# Reading a minibinder's interface with a BrnT family toxin

Let's begin with an aspartate. It sits in a loop of our target, a BrnT family toxin from Pseudomonadota, and positively charged side chains from the binder gather around it. Nearby lie strands bearing hydrophobic residues, and another loop carrying a tryptophan.

Here is the target: MEISFDPDKSERNEIERGLSFTLVEEMDWTAIIIEEDIRKEYGERRYEVLGMIEDRLHVVVFTPRGDRIHVISLRKANLREVKRYDENT

And here is our starting design, a helical minibinder of 66 residues: MTADEKYAVMLADVFRAKRLGKVKGIEELIERWRQERAVAGPKLADYYTIAIVMLKNVLSAAKRAQ

A model of the two together, with the target as the first chain:
Amino acid sequence: MEISFDPDKSERNEIERGLSFTLVEEMDWTAIIIEEDIRKEYGERRYEVLGMIEDRLHVVVFTPRGDRIHVISLRKANLREVKRYDENT
Amino acid sequence: MTADEKYAVMLADVFRAKRLGKVKGIEELIERWRQERAVAGPKLADYYTIAIVMLKNVLSAAKRAQ
């Protein structure tokens, strides 16, 4: 899968949350909920995705770049997000 | 069609490509979507990029299965 990310951010995320950004490649991208993130002006468009990695729902924030997505953050979904996903899939 | 509606169609095509597993068909679809993306507006172009990323994942899996 064609992803990119800041290696230092991925390492910090793995240390703090147990989640390397490489896990984004394992997400089931055919069964996601996606929404543009307009909460801030980022200088580029950002998207928030709810998707399953193994048996747990996760949230990925990324920006499209060329034929790649650049991963900005990765975390486990909270209960409200799980309910939203279940109602929409 | 709106950009969201076109994206839904692209997702259906990704799912079908995954089910069929035909390397050449997937490669041709990626190239077609690159061409369509080049003339799309900004939001639709982003949707093409996301769908192309998904198809590249499907392509890698199809190549491993051959």
């Amino acid at each position: 899968m064609e992803i990119s990310f800041d290696p230092d951010k991925s390492e910090r995320n793995e240390i703090e949350r147990g989640l390397s950004f490489t896990l984004v490649e394992e997400m089931d991208w055919t069964a996601i909920i996606i929404e543009e993130d307009i909460r801030k002006e980022y200088g580029e468009r950002r998207y928030e995705v709810l998707g399953m990695i193994e048996d747990r729902l996760h949230v990925v924030v990324f920006t499209p770049r060329g034929d790649r997505i650049h991963v900005i953050s990765l975390r486990k979904a909270n209960l409200r997000e799980v309910k939203r996903y279940d109602e929409n899939t | 069609m709106t950009a969201d509606e076109k994206y839904a169609v692209m997702l259906a095509d990704v799912f079908r490509a995954k089910r069929l597993g035909k390397v050449k068909g997937i490669e041709e679809l990626i190239e077609r979507w690159r061409q369509e993306r080049a003339v799309a507006g900004p939001k639709l172009a982003d949707y093409y990029t996301i769908a192309i990323v998904m198809l590249k994942n499907v392509l890698s899996a199809a190549k491993r299965a051959q």

Every structure and binding outcome here is computed, a model's assessment of the interface rather than a measurement. We compare each variant with the baseline, meaning the best design so far. Mutations are always in the binder, whose third helix lies across the site while its second reaches that loop aspartate, the target's Asp67.

## 1. Thr49Gln

We start in helix 3 with Thr49Gln, which is predicted to bind far worse. The threonine rests against the target's Pro64 and Asp67 and hydrogen-bonds to the backbone of Gly66. With glutamine, the model cannot place the binder reliably, so we have no new contacts to inspect. Perhaps the longer, flexible side chain cannot reproduce threonine's fit against the loop. Threonine stays.

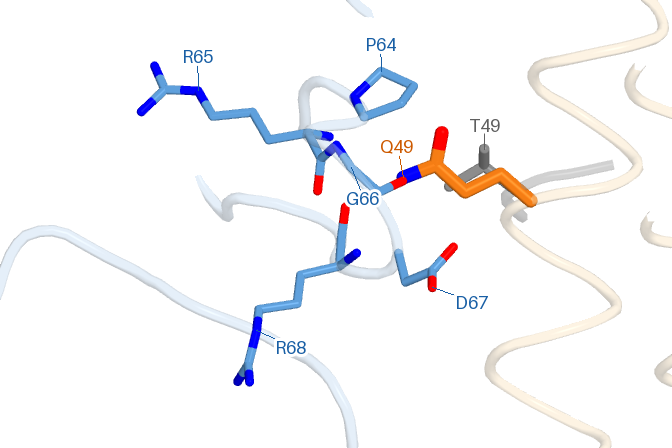
Thr49Gln, with the old side chain in gray, the new one in orange, and target residues Pro64 through Arg68 in blue. Only one of the repeated predictions is pictured each time, with dashes for its possible hydrogen bonds; a bond that most other predictions lack is treated as absent in the text.

## 2. Thr49Trp

At the same position, Thr49Trp also underperforms badly in silico. Again no dependable arrangement emerges to replace the threonine's contacts. A plausible reading is that the indole finds no comfortable way to lie against this loop while satisfying its backbone. The baseline is unchanged.

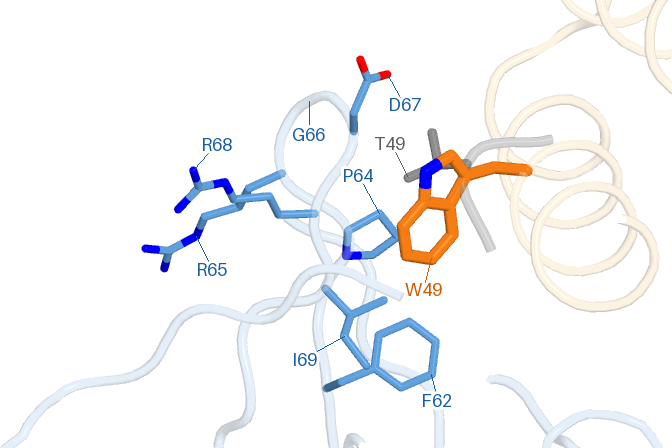
Thr49Trp beside the target's Phe62 and the stretch from Pro64 to Ile69.

## 3. Met54Phe

Further along helix 3, Met54Phe leaves predicted binding about the same. Methionine touches the target's Trp29 and Ile32, whereas phenylalanine touches Trp29 and Thr30. This looks like an even trade between hydrophobic side chains on the tryptophan loop, and we keep methionine.

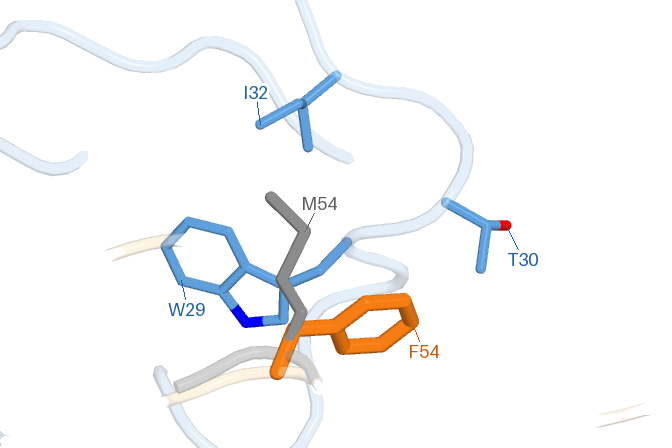
Met54Phe with the target's Trp29, Thr30 and Ile32.

## 4. Tyr47Phe

Tyr47Phe, in helix 3, performs on a par with the baseline in silico. The binder's tyrosine only grazes a target residue that happens to share its name, Tyr47. Without the hydroxyl, the ring settles against that residue, but the binder's Asn57 loses touch with the target's Met1. The two changes may offset each other, and the mutation is not kept.

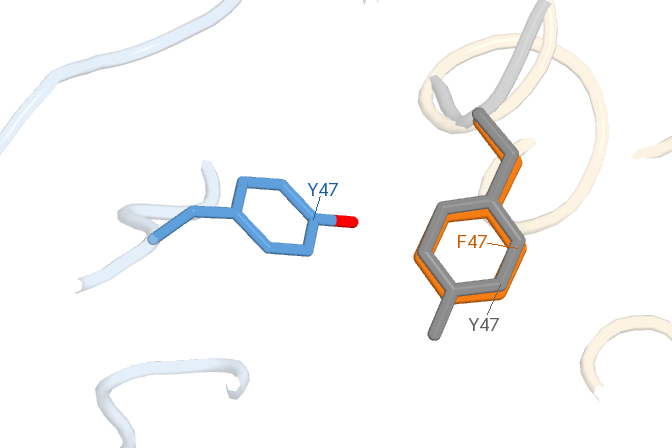
The binder's Tyr47Phe next to the target's own Tyr47.

## 5. Pro42Ile

With Pro42Ile, early in helix 3, predicted binding is essentially unchanged. The proline's backbone hydrogen-bonds to the target's Arg45, while isoleucine leans against that arginine instead. Swapping a polar contact for packing seems to bring no net benefit, so proline remains.

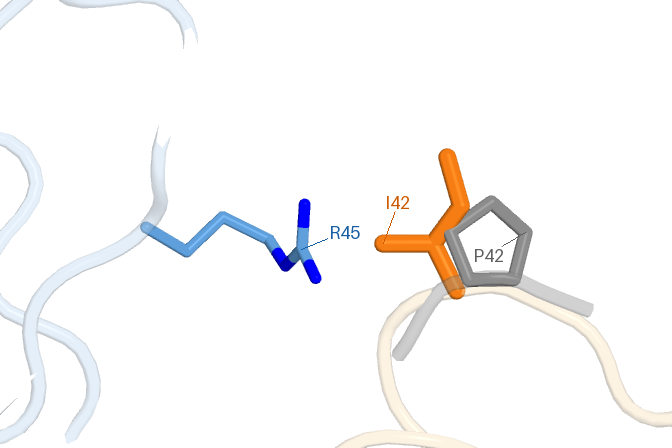
Pro42Ile alongside the target's Arg45.

## 6. Asn57Gln

Asn57Gln, later in helix 3, is predicted to bind better. Asparagine simply touches the target's Met1. Glutamine lies against the target's Trp29 and hydrogen-bonds to the backbone of Glu25, Met27 and Trp29. Both side chains end in an amide, so the extra methylene probably provides the reach needed to engage that backbone.

Elsewhere, the binder's Lys43 and Ile50 gain contact with the target's Tyr47 and Ile34, respectively, while its Val53 leaves the target's Arg68. This variant becomes the baseline.

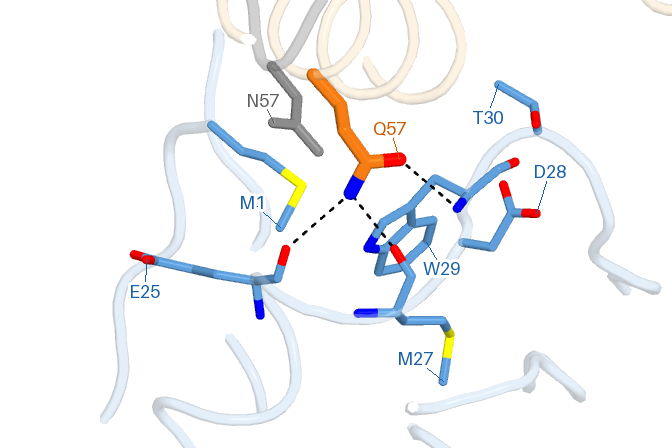
Asn57Gln among the target's Met1, Glu25 and Met27 through Thr30.

## 7. Val14Tyr

Over in helix 1, Val14Tyr makes predicted binding much weaker. Valine hardly reaches the target's Thr30, and tyrosine makes fuller contact with it. Other contacts appear too, including a hydrogen bond from the binder's Tyr7 to the backbone of the target's Trp29.

But notice the cost. Tyr7 comes off the target's Ile34, and the binder's Lys43 loses both its salt bridge to the target's Glu36 and its packing against the target's Tyr47. The larger ring may shift the binder away from the strands. We keep valine.

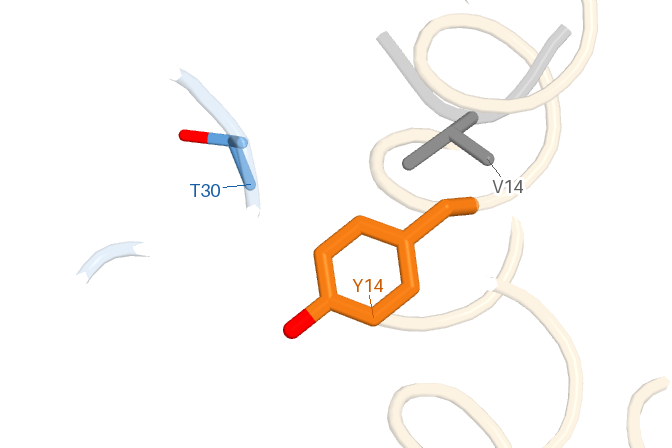
Val14Tyr facing the target's Thr30.

## 8. Asp46Gln

Back in helix 3, Asp46Gln underperforms by a wide margin in silico. The aspartate forms a salt bridge with the target's Arg45, hydrogen-bonds to its Tyr47, and nestles against both of them and Pro64. The glutamine variant yields no trustworthy model of the complex. Being neutral, it cannot form that salt bridge, and its extra length may also spoil the fit. Aspartate stays.

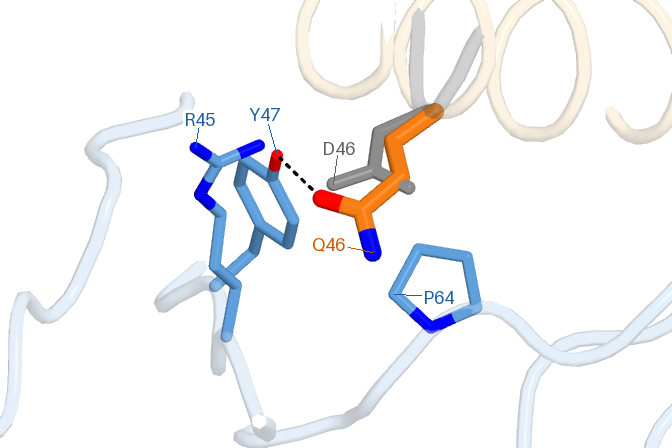
Asp46Gln with the target's Arg45, Tyr47 and Pro64.

## 9. Met54Ala

Met54Ala outperforms the baseline in silico. Alanine retains the contact with the target's Trp29 and gives up Ile32. Meanwhile the binder's Val14 settles onto the target's Thr30, and its Lys43 leaves the target's Tyr47.

Alanine favors helices, and its small size may let the tryptophan loop sit closer. Still, phenylalanine does about as well as methionine here, so size alone is an incomplete explanation. We carry Ala54 forward with Gln57.

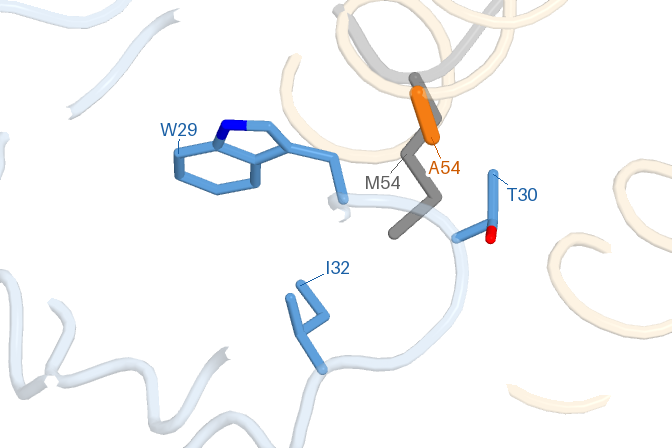
Met54Ala near the target's Trp29, Thr30 and Ile32.

## 10. Ile50Met

Predicted binding is weaker with Ile50Met, in the middle of helix 3. Both side chains touch the target's Ile34, Tyr47 and Phe62, so the local contacts don't explain the result. Further away, the binder's Arg34 gains packing against the target's Asp67, but its Val14 and Lys18 lose their hold on the target's Thr30. The stiffer, branched isoleucine may seat the binder better on the strands, and we retain it.

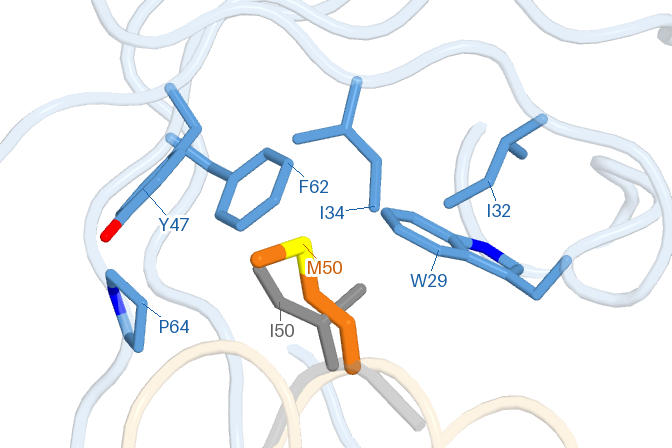
Ile50Met amid target residues including Ile34, Tyr47 and Phe62.

## 11. Ala54Leu

Ala54Leu is predicted to bind far worse. Leucine touches the target's Trp29 just as alanine does, and the binder's Val53 regains the target's Arg68. However, the binder's Val14 and Lys18 part from the target's Thr30, and its Lys43 loses the salt bridge to the target's Glu36.

Leucine may act as a wedge. Since methionine and phenylalanine are also bulky, its particular branched shape could matter as well as its volume. Alanine remains in the baseline.

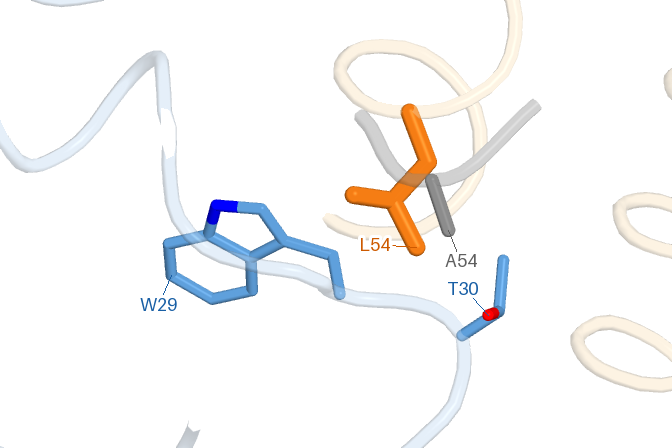
Ala54Leu beside the target's Trp29 and Thr30.

## 12. Phe15His

In helix 1, Phe15His gives stronger predicted binding. Phenylalanine rests on the target's Thr30, whereas histidine hydrogen-bonds to that residue's backbone. The binder's Lys18 gives up its own hydrogen bond to Thr30. A polar ring seems to suit this loop better than a purely hydrophobic one, presumably because it offers the backbone a partner. His15 joins the baseline.

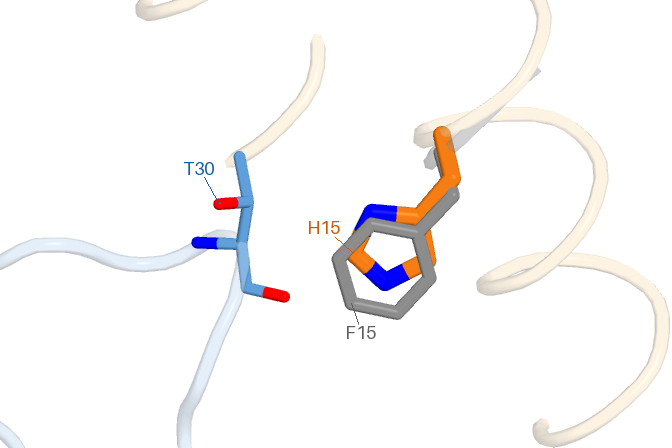
Phe15His next to the target's Thr30.

## 13. Ile52Trp

Ile52Trp, in helix 3, underperforms in silico. Isoleucine only brushes the target's Asp67, while tryptophan presses against it, and new packing appears elsewhere on the target's Glu36, Arg68 and Ile69. Yet the binder's Arg37 and Lys56 both lose their salt bridges to Asp67. The added packing apparently cannot repay the loss of charge pairing, so isoleucine stays.

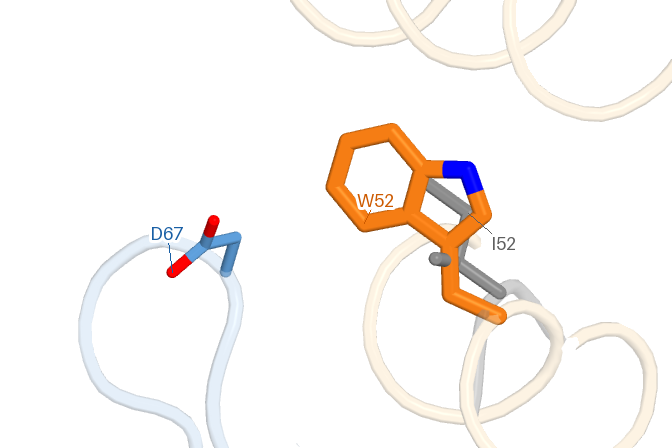
Ile52Trp alongside the target's Asp67.

## 14. Gln57Asn

Gln57Asn restores the starting residue and is predicted to bind worse. Asparagine still hydrogen-bonds to the backbone of the target's Trp29, but it loses the bonds to Glu25 and Met27 and the packing against Trp29. This supports our inference that reach matters here. We keep glutamine.

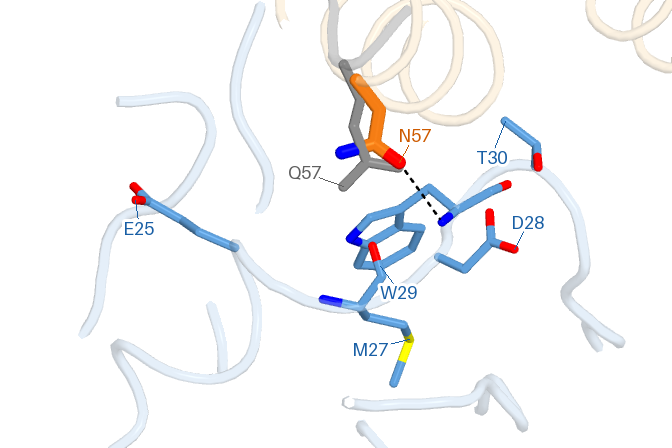
Gln57Asn with the target's Glu25 and Met27 through Thr30.

## 15. Thr49His

Thr49His is predicted to bind about as well as the baseline. Where threonine bonds to the backbone of the target's Gly66, histidine bonds to that of Asp67 and lies against Asp67 and Arg68. The binder's Lys43 gains packing on the target's Glu36. In exchange, its Arg34 and Lys56 lose their salt bridges to Asp67, and its Gln57 loses the bond to the target's Glu25.

So this position can accept a larger residue, perhaps when it finds its own backbone partner. Remember, though, that the glutamine and tryptophan trials use an earlier baseline. Threonine is retained.

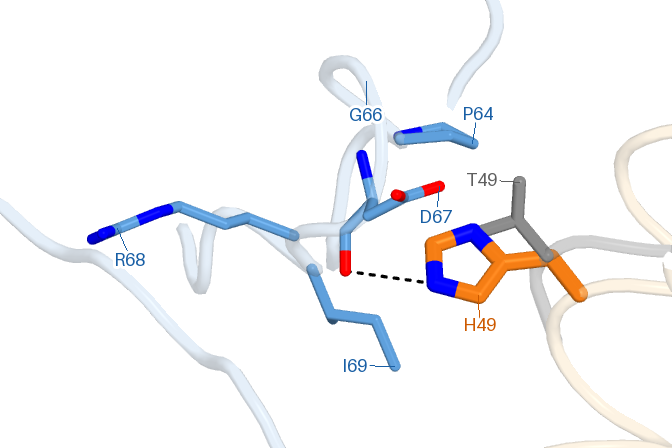
Thr49His among the target's Pro64 and Gly66 through Ile69.

## 16. Glu36Gln

Glu36Gln, in the binder's helix 2, makes no appreciable difference to predicted binding. Neither side chain keeps up any contact with the target, which is probably why removing the charge matters so little. The baseline stands.

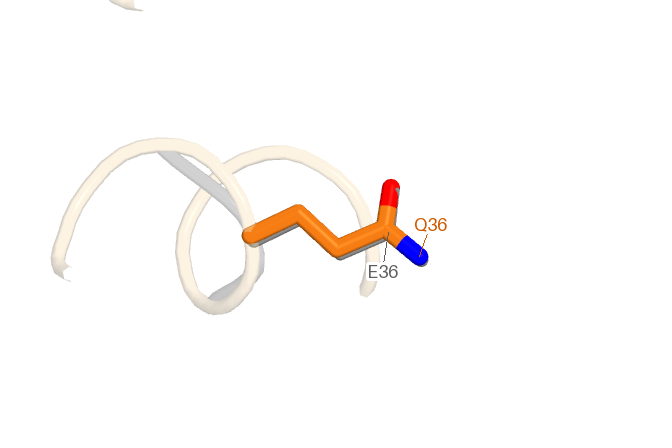
The binder's Glu36Gln, with no target residue near enough to draw.

## 17. Asp46Leu

With Asp46Leu, predicted binding is much weaker. Leucine finds hydrophobic contacts on the target's Tyr47 and Phe62, but forfeits the salt bridge to Arg45 and the hydrogen bond to Tyr47. The binder's Lys43 also loses its bridge to the target's Glu36, and its Thr49 lets go of the target's Pro64 and Gly66.

A polar and a hydrophobic replacement both fare poorly, which suggests that the short, negatively charged side chain is what counts. Aspartate stays.

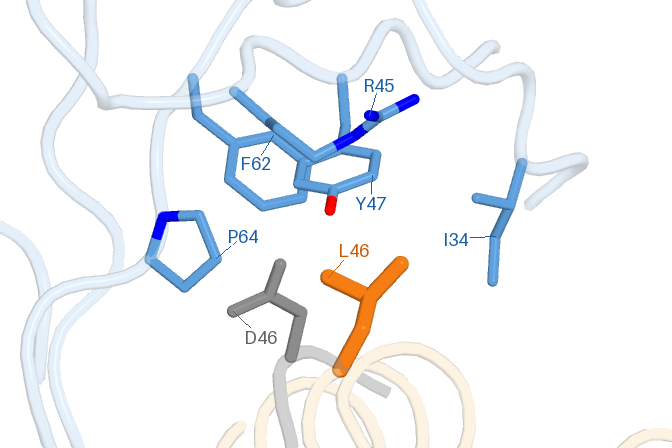
Asp46Leu with the target's Ile34, Arg45, Tyr47, Phe62 and Pro64.

## What this target wants from a binder

The best design combines Asn57Gln, Met54Ala and Phe15His. It is predicted to bind far better than the start, and its interface is modelled with confidence.

Here is its sequence: MTADEKYAVMLADVHRAKRLGKVKGIEELIERWRQERAVAGPKLADYYTIAIVALKQVLSAAKRAQ

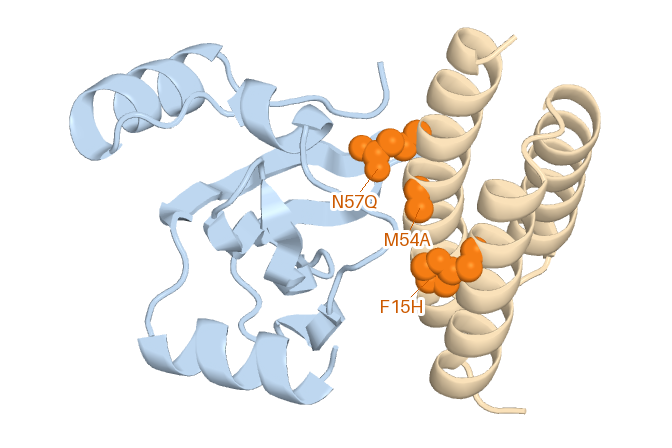
The whole final complex, with the target in pale blue, the binder in pale orange, and the side chains that differ from the start as orange spheres.

The predictions favor an interface carried by helix 3. They call for aspartate at binder position 46, paired with the target's Arg45 and Tyr47, and isoleucine at 50, on the target's Ile34 and Phe62. At 49, threonine engages the backbone of the target's Asp67 loop, with histidine a comparable alternative. Around Asp67 itself, they favor preserving the salt bridges from the binder's Arg34, Arg37 and Lys56.

At the target's tryptophan loop, the predictions favor backbone hydrogen bonds, supplied by a long amide at binder position 57 and a polar ring at 15. Beside these, compact residues do best: alanine at 54 and valine at 14.

They argue against removing the charge at 46, shortening 57, or placing tyrosine at 14, glutamine or tryptophan at 49, methionine at 50, tryptophan at 52 or leucine at 54. Whenever a larger side chain gains a contact on this target, check what the rest of the binder gives up.